Designing a minibinder against a DUF523 domain-containing protein

The target is a DUF523 domain-containing protein from Campylobacterales: MKEKLLISACLMGDNVKYNGSNNKIDIEKLEKEYTLISFCPEVEGGLPIPRPPAEMVCDEPLKLINIEGKNVTKEFILGAKKAVMLAQQEGITKALLKAKSPSCGKGEIYDGTFLGVLREGDGVTVRLLEEIGVKVYNENNW

Our starting binder is: QSEGERYFDEFKSVFEEFMRRQVEINRRGEITEEDREENRSFFSRLLDLADKIFGTGDYSLNQLRYIRWALREALEALQ

A model of the two together, with the target as the first chain:
Amino acid sequence: MKEKLLISACLMGDNVKYNGSNNKIDIEKLEKEYTLISFCPEVEGGLPIPRPPAEMVCDEPLKLINIEGKNVTKEFILGAKKAVMLAQQEGITKALLKAKSPSCGKGEIYDGTFLGVLREGDGVTVRLLEEIGVKVYNENNW
Amino acid sequence: QSEGERYFDEFKSVFEEFMRRQVEINRRGEITEEDREENRSFFSRLLDLADKIFGTGDYSLNQLRYIRWALREALEALQ
């Protein structure tokens, strides 16, 4: 039985990005080594497709705002909690998550200005998964 | 509701319709010439509404950010 890997749904080709597109990568080698468990924290947290893009405007207290100015922090937290529950239920210890995403980015995320500026930081789902020991990679360093 | 607010509400409505069309195009996995003609029409309508909003002088920073983002999305759909 192959080890399970949690993977951002958009990287699997699911049309779950804010504009209904995807970020599909070549998963052939991953499928040989892992059973892939697809997940989109933003959709699972209740955000629609399409949706206005969101950025993390504050780390503490945690605050995420979409480009319309609406607070979407609760949806991001709910999606991240569902990712943690899924990882615990399935015995998942590794995740491949979309770089720079306010939910899935590790190390770098957009800075809340909506001007394409990156800063140091972790997405909401990354924070919660790492708290339970899940190792997170992105599509550029797996 | 001010005239600027009415134009902005219309801008959002048009852009939300544009976004629903992009979701459908992405679901089909291909874009037709009819879709491209529609996308050009959406961009033109959004530009016209943006002009009207700016002409009122009555808009917030959040609205400006939204308009800039929406026009960029609509423009990219023409590529």
């Amino acid at each position: 039985m192959k080890e399970k890997l949690l993977i951002s749904a958009c990287l699997m080709g699911d049309n779950v990005k804010y504009n209904g597109s995807n970020n599909k990568i070549d998963i052939e080698k991953l499928e040989k080594e892992y059973t892939l468990i697809s997940f989109c924290p933003e959709v699972e947290g209740g955000l629609p497709i399409p949706r206005p893009p969101a950025e993390m405007v504050c780390d503490e207290p945690l605050k995420l705002i979409n480009i319309e100015g609406k607070n979407v922090t609760k949806e991001f937290i709910l999606g991240a909690k569902k990712a943690v529950m899924l990882a615990q239920q399935e015995g998942i210890t590794k995740a491949l998550l979309k770089a720079k995403s306010p939910s899935c980015g590790k190390g770098e995320i957009y800075d809340g200005t909506f001007l394409g500026v990156l800063r140091e930081g972790d997405g909401v789902t990354v924070r919660l998964l790492e708290e339970i020991g899940v190792k997170v990679y992105n599509e550029n360093n797996w | 509701q001010s005239e600027g607010e009415r134009y902005f509400d219309e801008f959002k409505s048009v852009f939300e319709e544009f976004m629903r069309r992009q979701v459908e195009i992405n679901r089909r996995g291909e874009i037709t010439e009819e879709d491209r003609e529609e996308n050009r029409s959406f961009f033109s309508r959004l530009l016209d509404l943006a002009d009207k909003i700016f002409g009122t002088g009555d808009y917030s920073l959040n609205q400006l950010r939204y308009i800039r983002w929406a026009l960029r999305e609509a423009l990219e759909a023409l590529q």

All structures here are computed, and each effect on binding is a judgment drawn from a predicted interface, not a measurement.

1. The first candidate changes the binder's R to E at position 20, and predicted binding is essentially unchanged. Both side chains only graze the target's P50 from helix 1, so charge seems to matter little here. We keep the starting design as the running best.

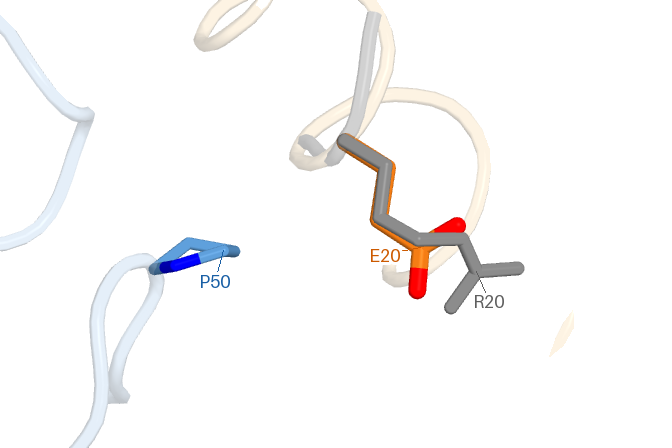
R to E at position 20 near P50, with the old side chain gray, the new one orange and target residues blue. Dashes in these pictures mark polar contacts in a single prediction; some don't hold up in repeat predictions, and the text doesn't count them.

2. With M to P at position 19, computed binding goes down. The methionine lies against the target's Y18, N19 and P50, whereas the variant has no reliable placement. Proline probably both removes that packing and strains helix 1.

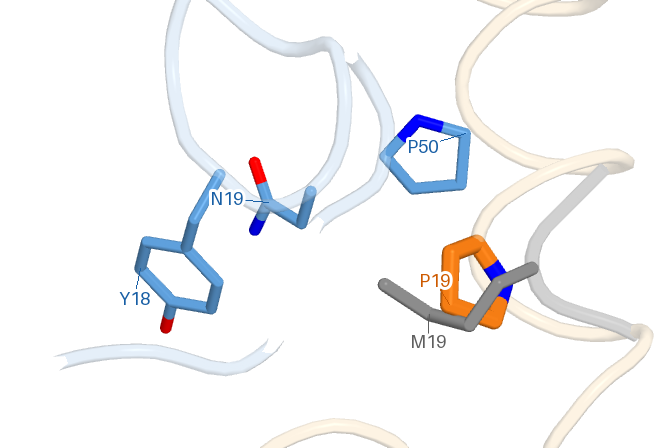
M to P at position 19, with the target's Y18, N19 and P50.

3. Changing N to F at position 26 is disfavored by the calculation. The asparagine, on helix 1, hydrogen-bonds to the target's backbone at N19 and G20 and rests against G20 and S21. The variant's binding position is uncertain; perhaps an entirely nonpolar side chain is a poor match for this loop.

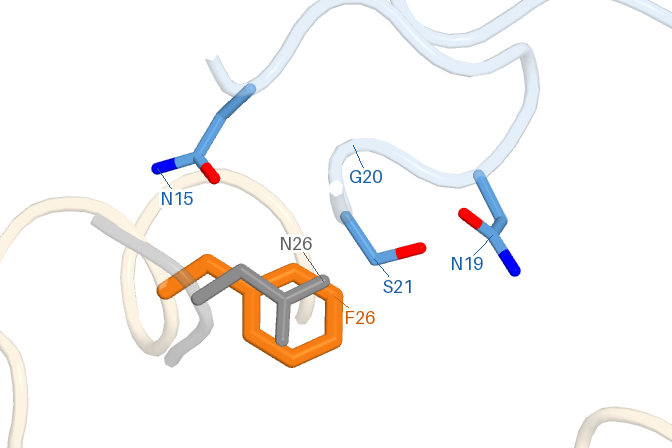
N to F at position 26, with the target's N19, G20 and S21.

4. Next comes N to I at position 62, and the modelled interface improves. This helix 3 residue brushes the target's I67 and G69 before, and I67 and E68 after. The clearer difference is that the binder's R65 now packs against I67, so the benefit may be indirect. This becomes the running best.

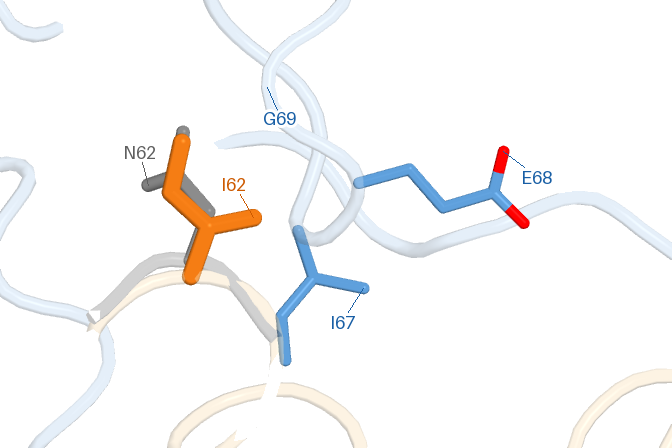
N to I at position 62, with the target's I67, E68 and G69.

5. Take K to E at position 12 together with R to F at position 27: predicted binding is sharply reduced, with no dependable docking. K12 forms a salt bridge with the target's E68, while R27 only skims its N15. Facing one acid with another is a plausible cause, but the changes are not separated.

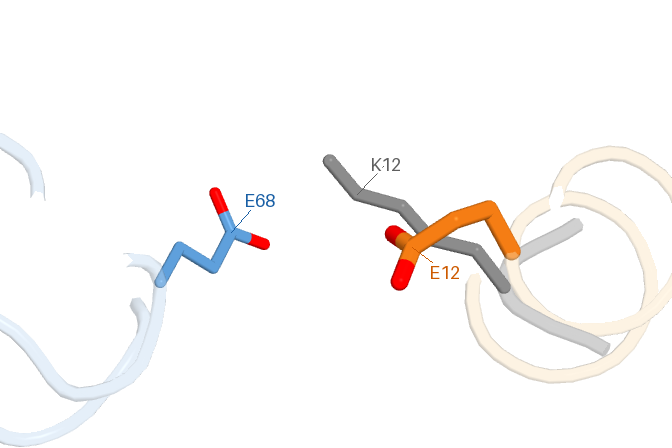
K to E at position 12 near the target's E68, with the variant laid onto the earlier design's pose.

6. This candidate combines K to G at position 12, M to F at position 19, Q to L at position 22 and N to S at position 26. Computed binding goes down steeply, and the binder cannot be placed with confidence. The salt bridge from K12, the packing of M19, the light touch of Q22 on the target's N19 and the backbone hydrogen bond from N26 are all at stake, so we cannot single out a cause.

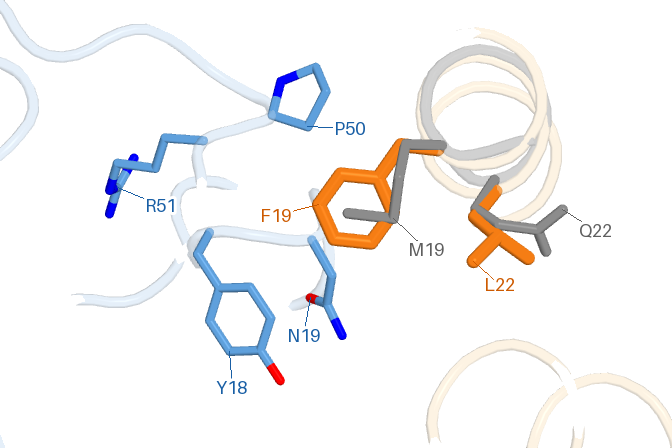
M to F at position 19 and Q to L at position 22, with the target's Y18, N19, P50 and R51.

7. With R to Q at position 20 and N to R at position 26, the binder is predicted to bind more tightly. Q20 settles against the target's P50, where the arginine has no consistent contact in the running best. R26 keeps the backbone hydrogen bond to N19 and the packing against S21, though not G20. The new P50 contact may help, but the credit belongs to the pair, and we carry both forward.

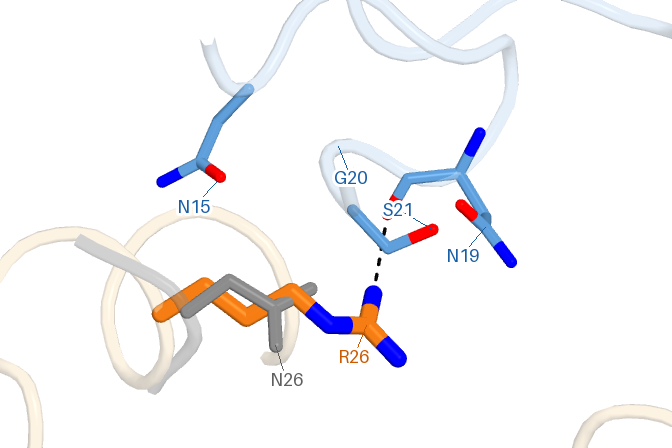
N to R at position 26, with the target's N19, G20 and S21.

8. Now consider V to A at position 23 with L to M at position 64, which the calculation strongly disfavors. V23 sits against the target's P50, while L64, on helix 3, makes no regular target contact. The variant has no trustworthy placement, and the contacts do not tell us which change is responsible.

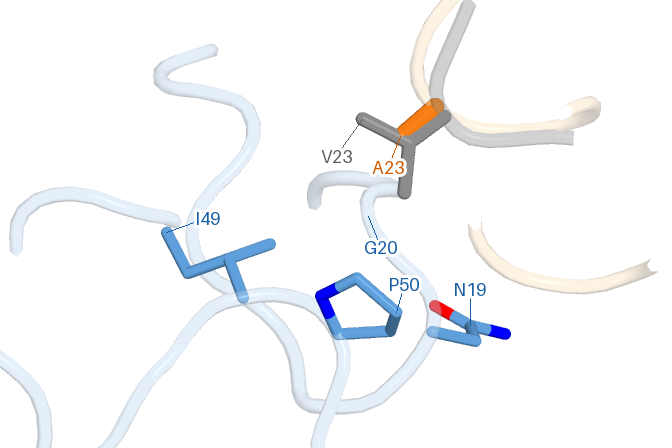
V to A at position 23, with the target's N19, G20, I49 and P50.

9. Here we have V to A at position 23, R to Y at position 26, N to L at position 39 and D to R at position 51. Predicted binding is improved. A23 still reaches the target's P50, so alanine is tolerated in this setting. Y26 gives up the backbone hydrogen bond but lies along N19, G20 and S21. Notice that a ring fits here after all; its hydroxyl may suit the polar surroundings, though the background also differs from candidate 3.

Positions 39 and 51, on helix 2, stay clear of the target. Elsewhere, the binder's M19 gains packing against Y18, and its Y66 against I67. No change is isolated, and all four enter the running best.

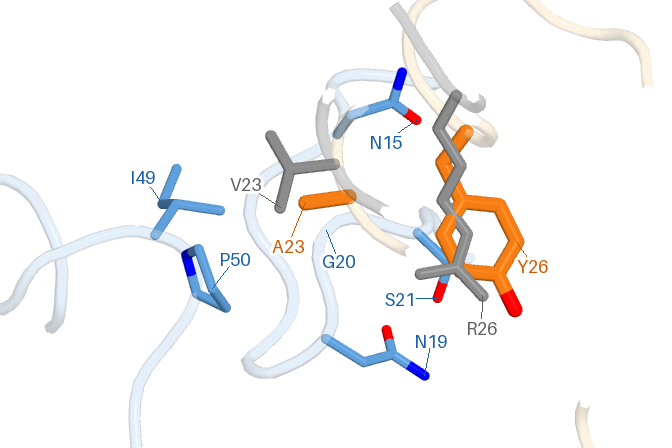
R to Y at position 26 and V to A at position 23, with the target's N19, G20, S21 and P50.

10. After Y to L at position 7, computed binding stays about level. Neither residue engages the target from this early part of helix 1, which fits the outcome. The running best keeps its tyrosine.

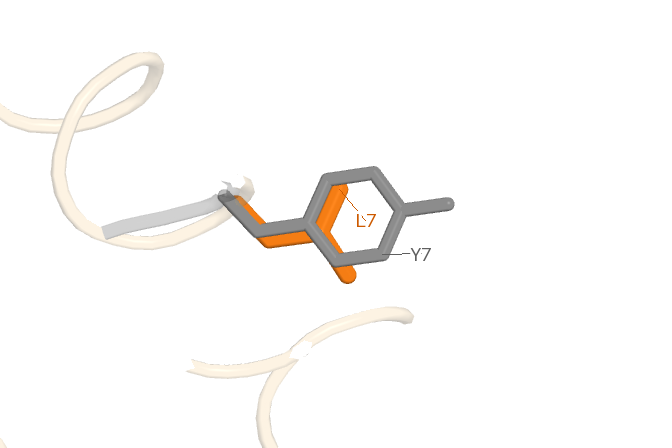
Y to L at position 7, with no target residue close enough to be drawn.

11. The candidate with K to A at position 12 is predicted to bind more weakly. Alanine cannot make the salt bridge to the target's E68. The binder's E16 also ceases to sit near E68, but any relief of that repulsion apparently fails to compensate. This single change supports a role for the lysine, which candidates 5 and 6 also replace.

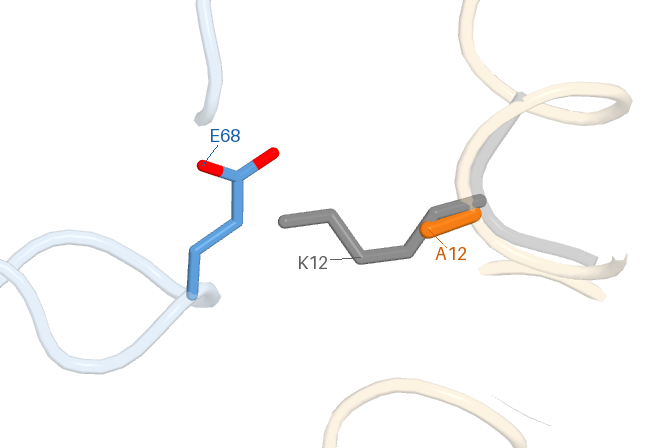
K to A at position 12, with the target's E68.

12. With Y to E at position 66, the modelled interface deteriorates badly. The tyrosine, on helix 3, covers the target's I67 and E68. Glutamate loses I67 and brings its negative charge up against E68. Lost packing and repulsion probably outweigh the accompanying separation of the binder's E16 from E68.

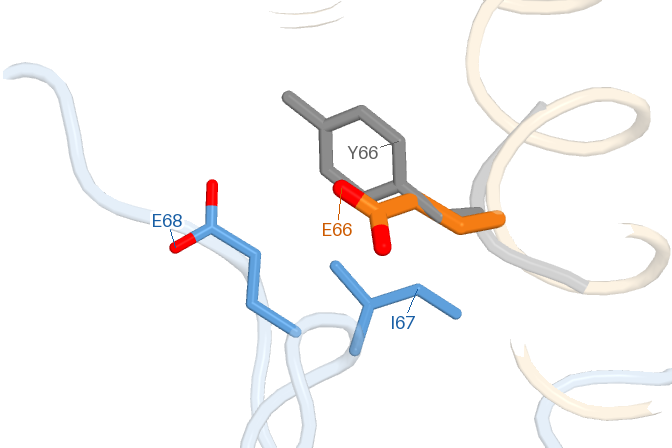
Y to E at position 66, with the target's I67 and E68.

13. One residue along, R to E at position 65 greatly reduces predicted binding. The arginine rests against the target's I67 and F114, while glutamate keeps no lasting contact. Arginine's long side chain seems to serve as a packing surface here, since no salt bridge is involved.

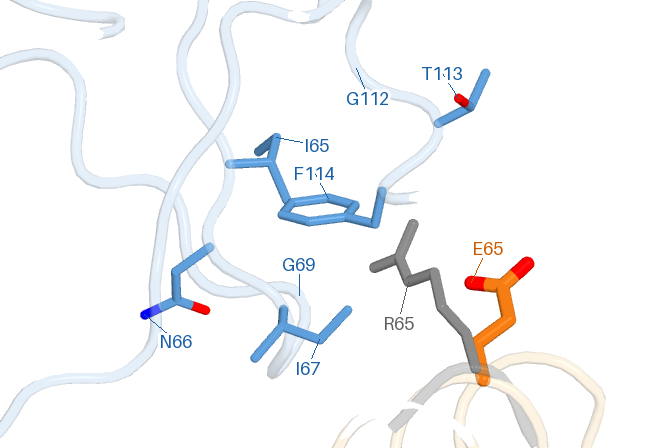
R to E at position 65, with target residues including I67 and F114.

14. Changing F to V at position 15 is favored by the calculation. Neither side chain, on helix 1, holds a contact with the target, and the binder's W69 actually loses its packing against Y18. The contacts do not explain this gain. The valine joins the running best.

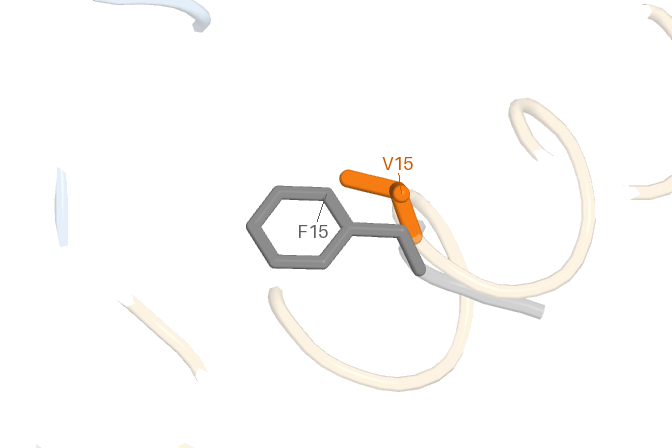
F to V at position 15, with no target residue close enough to be drawn.

15. For W to Y at position 69, computed binding goes down by a large margin. Both rings meet the target's P53 and I67 from helix 3, so the partners alone do not account for it. Tryptophan's broader surface may fill the space between them more completely.

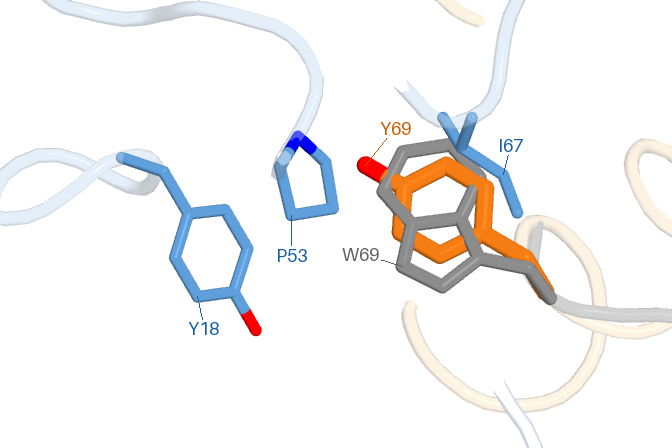
W to Y at position 69, with the target's Y18, P53 and I67.

16. This candidate pairs R to E at position 27 with R to Y at position 65, and the modelled interface deteriorates. Position 27 skims the target's N15 either way. Y65 loses the arginine's contacts with I67 and F114, and the binder's Q20 slips off P50. The loss at position 65 echoes candidate 13 and is the likelier cause, though it is not isolated.

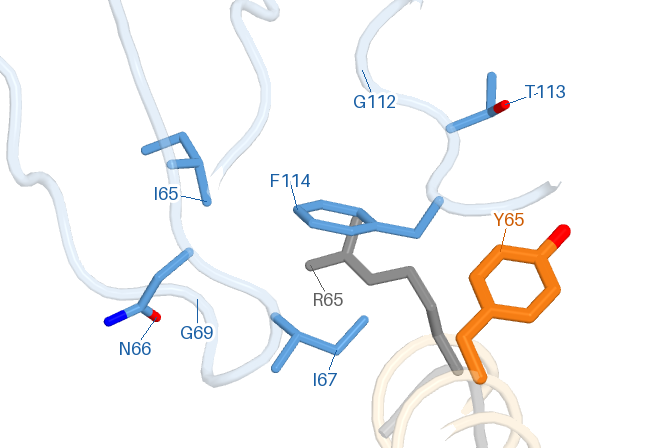
R to Y at position 65, with target residues including I67 and F114.

The overall best is candidate 14, which has a confidently modelled interface and is predicted to bind far more tightly than the start: QSEGERYFDEFKSVVEEFMQRQAEIYRRGEITEEDREELRSFFSRLLDLARKIFGTGDYSLIQLRYIRWALREALEALQ

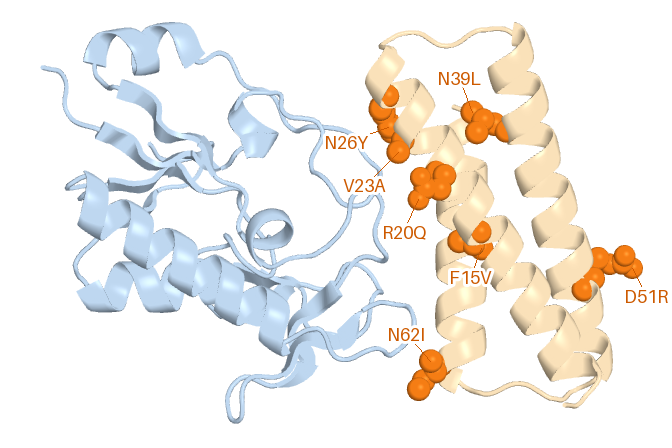
The final complex, with the target pale blue, the binder pale orange and side chains that differ from the start as orange spheres.

So what does this target want? The predictions favor close packing from two helices. On helix 1, methionine at 19 covers the target's Y18, N19 and P50, while glutamine at 20 and a small nonpolar residue at 23 also meet P50. Position 26 follows the target's N19 to S21 loop and accepts asparagine, arginine or tyrosine, all bearing a polar group. On helix 3, arginine at 65, tyrosine at 66 and tryptophan at 69 gather around the target's I67, reaching F114, E68 and P53 respectively. Glutamate at 73 hydrogen-bonds to Y18, though it is never varied.

The predictions also favor isoleucine at 62, valine at 15 and lysine at 12, although the lysine's salt bridge is not among the final design's contacts. They argue against proline at 19, phenylalanine at 26, a smaller ring at 69, and glutamate at 65 or 66.